The target was the 5-NmdU N-acetyltransferase of Pseudomonas phage PaMx11. Its site comprised a helical patch, several strands and a positively charged loop, faced by an antibody Fv.

Target sequence: MIVVRKALPEEHKEILQVAKQSKYTKDFSNQVMFSSEAAYNKGWIHVAEHEGEIRGFYCIREKVRAPETVLYFIGVAQEAKGLGLGKKLIEHIMATTRHRRLTLNVNKQNEEARAFYDRLGFTVAGESLGGEGLALFKEW

Starting Fv: VH: QVQLVQSGAEVKKPGASVKVSCKASGYTFTSYAMNWVRQAPGQGLEWMGEIYPRDGEAYYDEKFQGRVTMTRDTSISTAYMELSRLRSDDTAVYYCARDDSPFDDELDYWGQGTTVTVSS VL: DIQMTQSPSFLSASVGDRVTITCRASQSIFFFLAWYQQKPEKAPKRLIYKANMLASGVPSRFSGSGSGTEFTLTISSLQPEDFATYYCQQDEGRTLTFGQGTKLEIK

A model of the two together, with the target as the first chain:
């Protein structure tokens, strides 16, 4: 049974263990949102539990100036791949965020993530990350 | 290549209005917010506001509320900033700058700037 | 609004020097900070985004660090073309705000 819920600040080390399993999420793990109580209090960090263990996470920002939610990071533990956690995390964002537009950047070289977002119906809006990334969005 | 090309320099009297244009090319205009930033002579950068070209929604810094209007024409990929009731301290270079959306409002491409001089 | 305070306001240095410019936010901005370089009569140019990511085409002697409320731009070995004014900018709050600028002059 997969449960997606708000993360607790004391869970930051478990979340970091999932984040470290991908080169595309490890930079987030330095001192970033996972160590900030403010991000947890805002509900921007959520986890996916499978069999009582944290096996996935997302980190978002609900923008103030624009009617869009930004997905900064999403990660699934290697031992939990193939269980649909990534899809459930995205669906949870879309069901619970206050906006109706979800945006993200993905590294052009991250073929696995690009295929994942394509299957979920994200649209390419242009380049980002100084030309190294693609800006993707989905509206509902 | 992304380019932002602004309209030419303007000289105005106090009390007048100015409308600066910013024509975008090399990217999907409606997918990125456009910002306006000004810089008075010898001074730092001051954000004025932003517009989302897809729906035309604009958000202004409080100090310009009531005097600034940001618009766009998606058919020609052009953003506009109009500042009314000009004062001598509105003398500045006015820049348009594109967001590095969707993550951050960090301004990755800038126009060349438009000098607006307000003199009595 | 989130205030951004840079220090120093002026910095005089020689070619080859290591220089450090700091930026402090009035409240946490997480990693939502950029650094810009502006030369006289030119538009600003982005150097660093997301606090520590080097923008494309920017020399590796530039680096950024920090998170939360304290951030640093470092130039490891100053070059003649680096004499400019540097600005930090936050995008966490309701408005974008810039630091007041640090003018870097040749000694």
């Amino acid at each position: 049974m997969i449960v997606v819920r708000k993360a607790l600040p004391e869970e930051h080390k478990e979340i970091l263990q999932v984040a470290k399993q991908s080169k595309y999420t490890k930079d987030f793990s330095n001192q970033v949102m996972f160590s900030s109580e403010a991000a947890y209090n805002k509900g921007w960090i959520h986890v996916a539990e499978h069999e009582g263990e944290i096996r996935g996470f997302y980190c978002i920002r609900e923008k103030v100036r624009a009617p869009e939610t930004v997905l900064y990071f999403i990660g699934v533990a290697q031992e939990a791949k193939g269980l649909g956690l990534g899809k459930k995390l995205i669906e949870h964002i879309m069901a619970t965020t206050r906006h109706r537009r979800l945006t993200l950047n993905v590294n052009k070289q991250n073929e696995e993530a690009r295929a994942f977002y394509d299957r979920l119906g994200f649209t390419v809006a242009g380049e980002s990350l100084g030309g190294e990334g693609l800006a993707l969005f989905k509206e509902w | 290549q992304v380019q932002l090309v602004q309209s030419g320099a303007e000289v105005k009297k106090p009390g007048a209005s100015v409308k600066v244009s910013c024509k975008a090319s090399g990217y999907t205009f409606t997918s990125y917010a456009m910002n306006w930033v000004r810089q008075a002579p010898g001074q730092g950068l001051e954000w004025m506001g932003e517009i989302y070209p897809r729906d035309g929604e604009a958000y202004y810094d409080e100090k310009f509320q009531g005097r600034v209007t940001m618009t766009r024409d998606t058919s020609i990929s052009t953003a506009y900033m109009e500042l009314s009731r000009l004062r001598s301290d509105d003398t500045a270079v006015y820049y348009c700058a594109r967001d590095d959306s969707p993550f951050d409002d960090e301004l990755d491409y800038w126009g060349q700037g438009t000098t607006v001089t307000v003199s009595s | 609004d989130i205030q951004m305070t840079q220090s120093p306001s002026f910095l005089s240095a020689s070619v080859g020097d290591r220089v450090t410019i700091t930026c402090r936010a009035s409240q946490s901005i997480f990693f939502f900070l950029a650094w810009y370089q502006q030369k006289p009569e030119k538009a600003p140019k982005r150097l660093i985004y997301k606090a520590n990511m080097l923008a494309s085409g920017v020399p590796s002697r530039f680096s950024g660090s920090g998170s939360g409320t304290e951030f640093t731009l470092t130039i490891s070995s100053l070059q003649p073309e680096d004499f400019a004014t540097y600005y930090c900018q936050q995008d966490e709050g309701r408005t974008l705000t810039f630091g007041q600028g640090t003018k870097l002059e040749i000694k």

All structures and binding effects here were inferred by computation rather than observed. Numbering ran sequentially along each chain, with antibody residues marked VH or VL and unmarked residues belonging to the target. Each mutant was made from the baseline, the best design up to that point.

VL p.Arg94Asp reversed the charge of a CDR-L3 residue that lay against Val64. The mutant was predicted to perform better against the target than the starting design, and became the baseline. The aspartate still met Val64, while VL Phe31 gained contact with Ser29, and VL Ala51 and VL Asn52 with Phe28. An acid probably suited the loop bearing Lys63 and Arg65 better than another positive charge did.

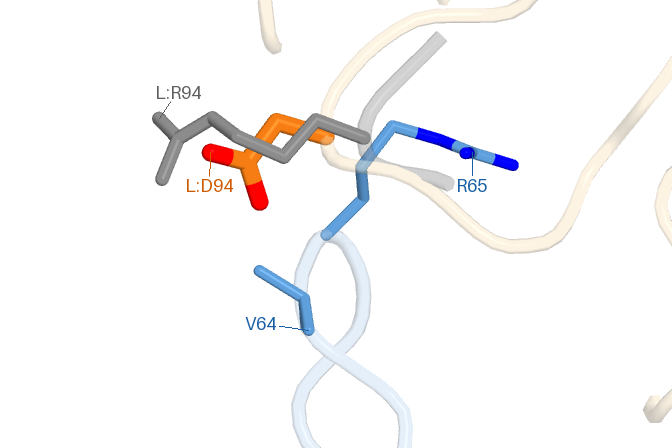
VL p.Arg94Asp beside Val64 and Arg65, with the old side chain gray, the new one orange and target residues blue. Dashes in these pictures mark polar contacts in a single prediction; the text follows the consensus of the predictions, so the two can differ.

VL p.Phe32Leu replaced a CDR-L1 ring that rested on Arg61 and Tyr72. It left the Fv a weaker predicted binder and was dropped. Leucine reached both residues, but the recently gained contacts with Phe28 and Ser29 disappeared, while CDR-H3 formed new hydrogen bonds. A flat ring may have fitted against arginine and tyrosine better than a branched chain.

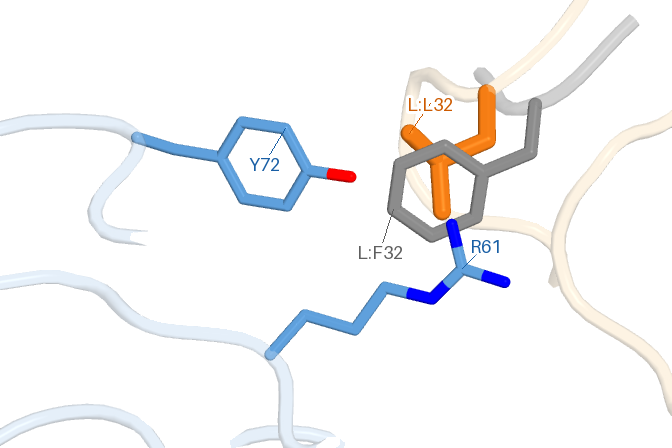
VL p.Phe32Leu with target Arg61 and Tyr72.

VH p.Glu57Tyr changed a CDR-H2 residue that had no lasting target contact. Computed affinity turned out higher, and the mutation joined the baseline. Tyrosine settled against Ala66 and Pro67, and further contacts appeared between VH Glu50 and Arg65, VH Tyr59 and Val64, and VL Phe31 and Phe73. The ring likely covered nonpolar loop surface that glutamate had left exposed.

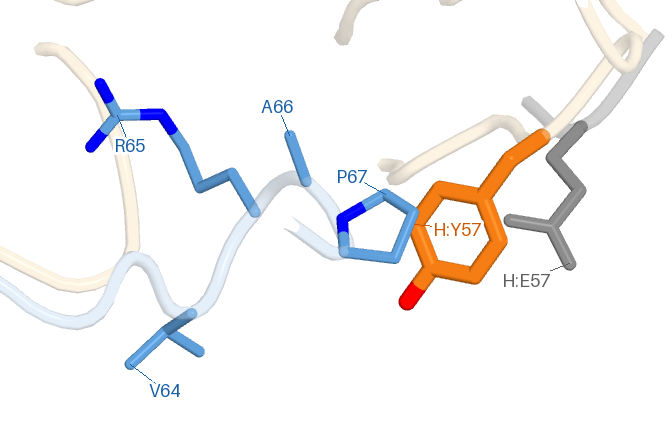
VH p.Glu57Tyr with target Val64, Arg65, Ala66 and Pro67.

VL p.Thr95Ser removed a methyl group from a CDR-L3 residue that only grazed Arg65. Its predicted effect was to leave binding about as it was, so the baseline stood. Serine grazed Arg65 too, and some contacts shifted elsewhere. The methyl apparently contributed little.

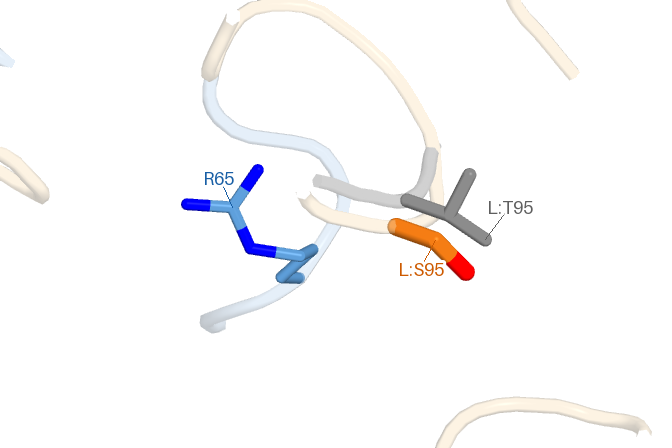
VL p.Thr95Ser with target Arg65.

VH p.Phe103Thr put a small polar residue in place of a CDR-H3 ring that leaned on Val70 and Tyr72. The modeled complex suggested tighter binding than the baseline, and the mutation was carried forward. Threonine kept both contacts, added Leu104 and Asn105, and made a hydrogen bond to Asn105 and a backbone hydrogen bond with Tyr72. Its compact shape and hydroxyl probably let it sit close to these strands and satisfy their polar groups.

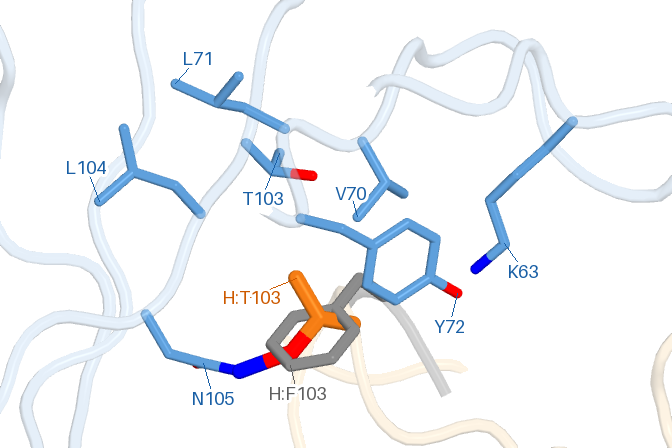
VH p.Phe103Thr with target Val70, Tyr72, Leu104 and Asn105.

VL p.Asn52Met altered a CDR-L2 residue in contact with Phe28. This mutant was predicted to perform far worse than the baseline and was discarded. Methionine still touched Phe28, but VH Tyr52 exchanged its Arg101 contacts for Ala66, VH Tyr57 lost Arg65, and VL Glu92 gained a salt bridge to Arg61. The longer side chain may have shifted the Fv, though its own contacts did not explain so large a loss.

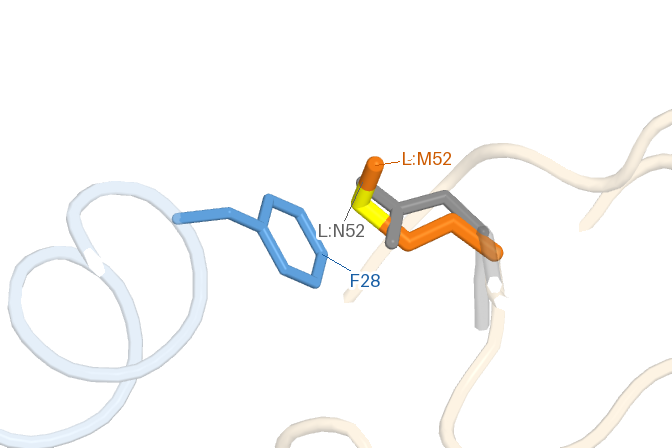
VL p.Asn52Met with target Phe28.

VL p.Phe31Ser exchanged a CDR-L1 ring that sat among Ser29, Val32, Met33 and Phe73. It left the Fv a much weaker predicted binder and was not kept. Serine only brushed Val32, and VH contacts with Val64, Arg65 and Asn105 also went. Vacating this largely hydrophobic patch probably unsettled both chains.

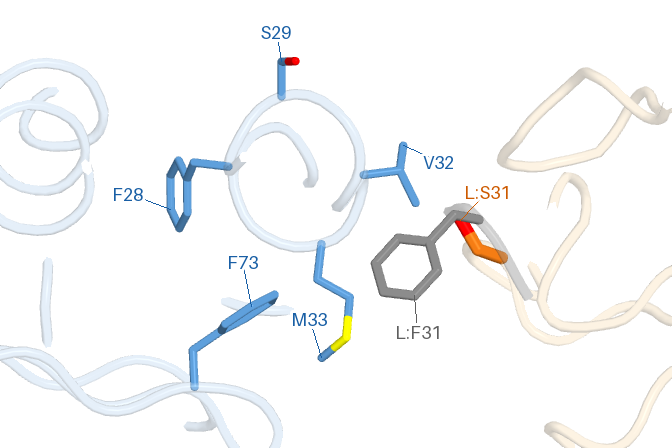
VL p.Phe31Ser with target Ser29, Val32, Met33 and Phe73.

VH p.Thr28Ile changed a CDR-H1 residue that scarcely reached Ala125. Computed affinity came out essentially unchanged, and the baseline stayed. Isoleucine made the same marginal contact, so the position was probably too peripheral for added hydrophobicity to matter.

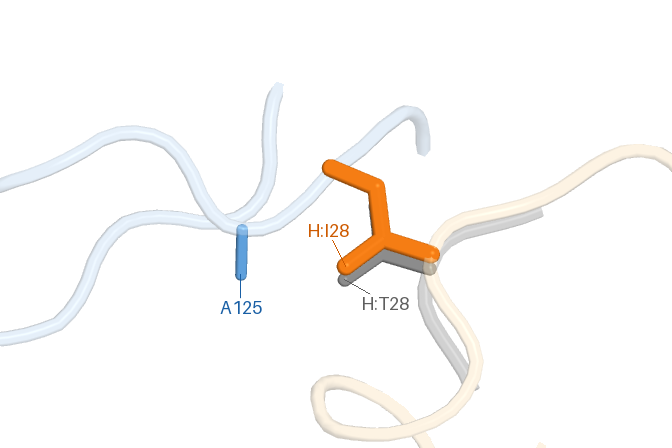
VH p.Thr28Ile with target Ala125.

VH p.Asp105Pro replaced a CDR-H3 acid that formed salt bridges with Lys63 and Arg65. The mutation did little to predicted binding and was not adopted. Proline had no persistent target contact, and VH Pro102 and VH Thr103 lost some of theirs. The contacts did not explain this tolerance, although the salt bridges may have only just repaid the cost of stripping water from the charges.

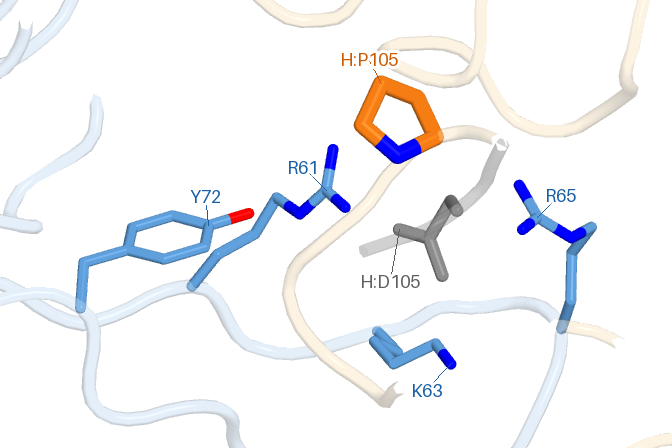
VH p.Asp105Pro with target Arg61, Lys63, Arg65 and Tyr72.

VH p.Tyr57Glu restored the starting residue where tyrosine now lay along Arg65, Ala66 and Pro67. The modeled complex suggested much looser binding, so tyrosine remained. Glutamate again found no steady partner, and VH Tyr59 lost Val64, while VL contacts with Met33 and Phe28 also went. This position seemingly needed surface coverage more than a charge opposite to the loop's.

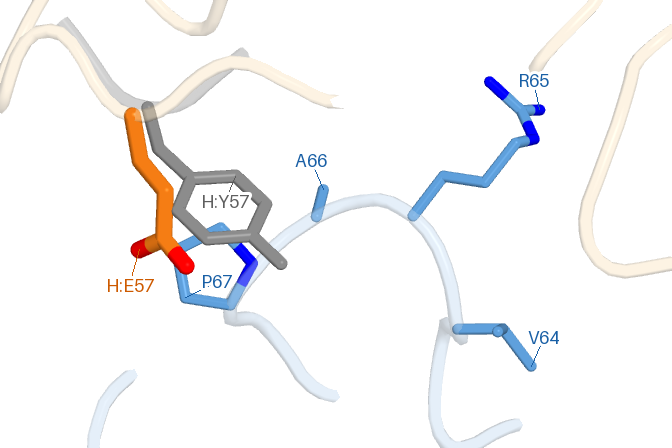
VH p.Tyr57Glu with target Val64, Arg65, Ala66 and Pro67.

VH p.Asp104Tyr placed a ring at a CDR-H3 position with no sustained target contact. The mutant was predicted to perform on par with the baseline, which was retained. Tyrosine reached Tyr72 and Leu129, but contacts elsewhere with Arg101, Arg61 and Phe28 were lost, possibly cancelling the gain.

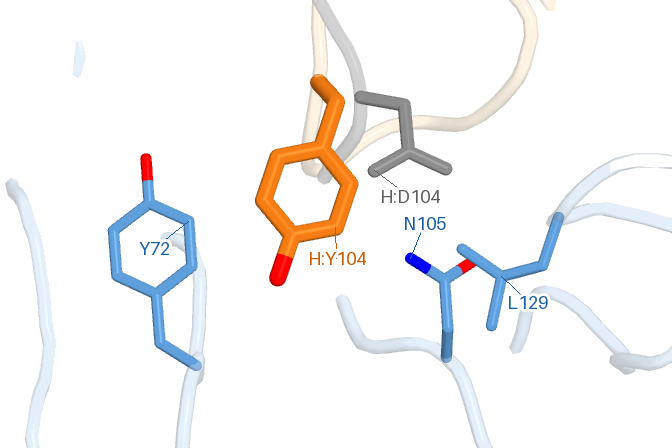
VH p.Asp104Tyr with target Tyr72, Asn105 and Leu129.

VH p.Asp104Leu gave the same unengaged position an aliphatic side chain. It left the Fv about as good a predicted binder, and aspartate stayed. Leucine merely skimmed Leu129, while hydrogen bonds were gained and packing was lost elsewhere. With three such different residues faring alike, this side chain probably had little net influence.

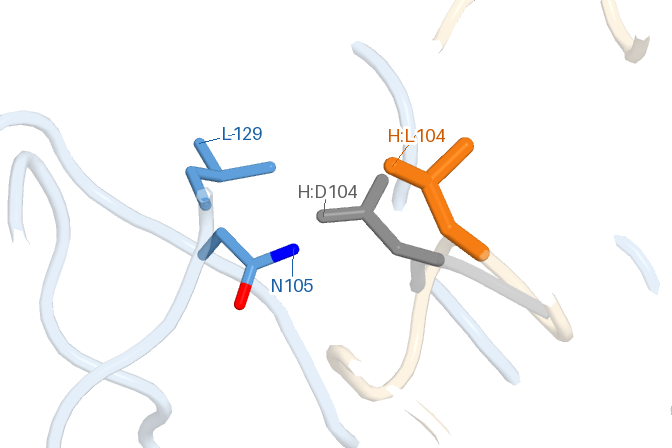
VH p.Asp104Leu with target Asn105 and Leu129.

VL p.Phe31Asn substituted an amide for the ring that touched Ser29, Val32, Met33 and Phe73. Computed affinity turned out far lower, and the baseline kept phenylalanine. Like serine, asparagine made only glancing contact with Val32, and VH Tyr57 and VH Tyr59 lost part of their hold on the charged loop. Neither small polar residue seemed able to replace the ring's hydrophobic bulk.

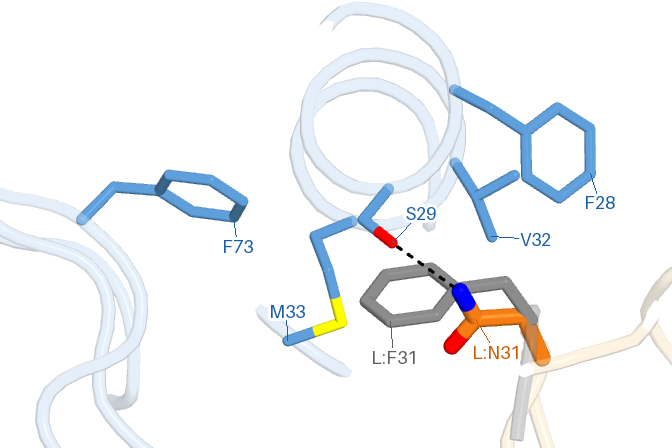
VL p.Phe31Asn with target Ser29, Val32, Met33 and Phe73.

VH p.Tyr57Phe removed the hydroxyl from the ring lying on Arg65, Ala66 and Pro67. The modeled complex suggested no appreciable change in binding, and the baseline stood. Phenylalanine covered the same residues, which implied that the benefit at this position came from the ring.

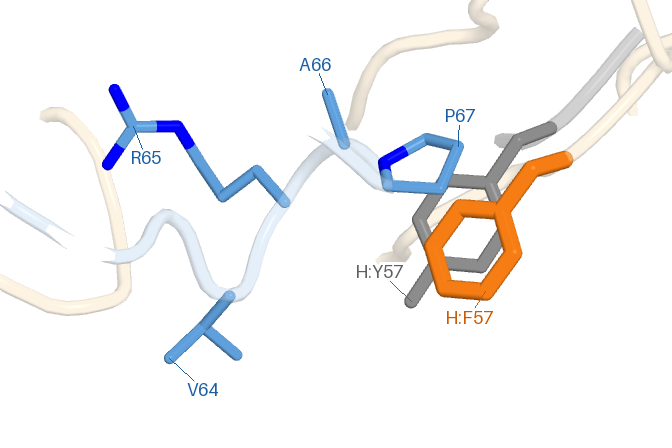
VH p.Tyr57Phe with target Val64, Arg65, Ala66 and Pro67.

The best design combined VL p.Arg94Asp, VH p.Glu57Tyr and VH p.Phe103Thr. It was predicted to bind far better than the starting Fv, with a confidently modeled interface.

Final Fv: VH: QVQLVQSGAEVKKPGASVKVSCKASGYTFTSYAMNWVRQAPGQGLEWMGEIYPRDGYAYYDEKFQGRVTMTRDTSISTAYMELSRLRSDDTAVYYCARDDSPTDDELDYWGQGTTVTVSS VL: DIQMTQSPSFLSASVGDRVTITCRASQSIFFFLAWYQQKPEKAPKRLIYKANMLASGVPSRFSGSGSGTEFTLTISSLQPEDFATYYCQQDEGDTLTFGQGTKLEIK

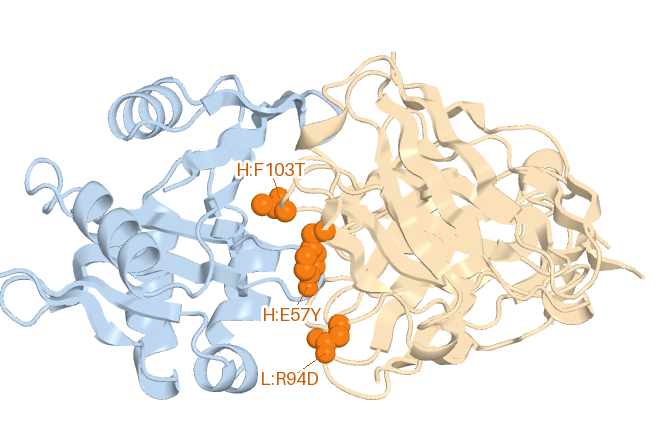
The final complex, with the target pale blue, the Fv pale orange and side chains that differed from the start as orange spheres.

Overall, the predictions favored a binder that engaged the helices, the charged loop and the strands together. On the helical side they favored hydrophobic bulk at VL 31, against Val32, Met33 and neighboring Phe73, with a ring at VL 32 over Arg61 and Tyr72. At the loop they favored tyrosine or phenylalanine at VH 57, and aspartate over arginine at VL 94. On the strands they preferred a compact, hydrogen-bonding threonine at VH 103, near Tyr72 and Asn105.

The choices to avoid, by the same predictions, were small polar residues at VL 31, glutamate at VH 57, methionine for asparagine at VL 52 and, less severely, leucine at VL 32. The mutations tried at VH 28, VH 104, VH 105 and VL 95 made little difference to predicted binding, even when they added packing or removed salt bridges.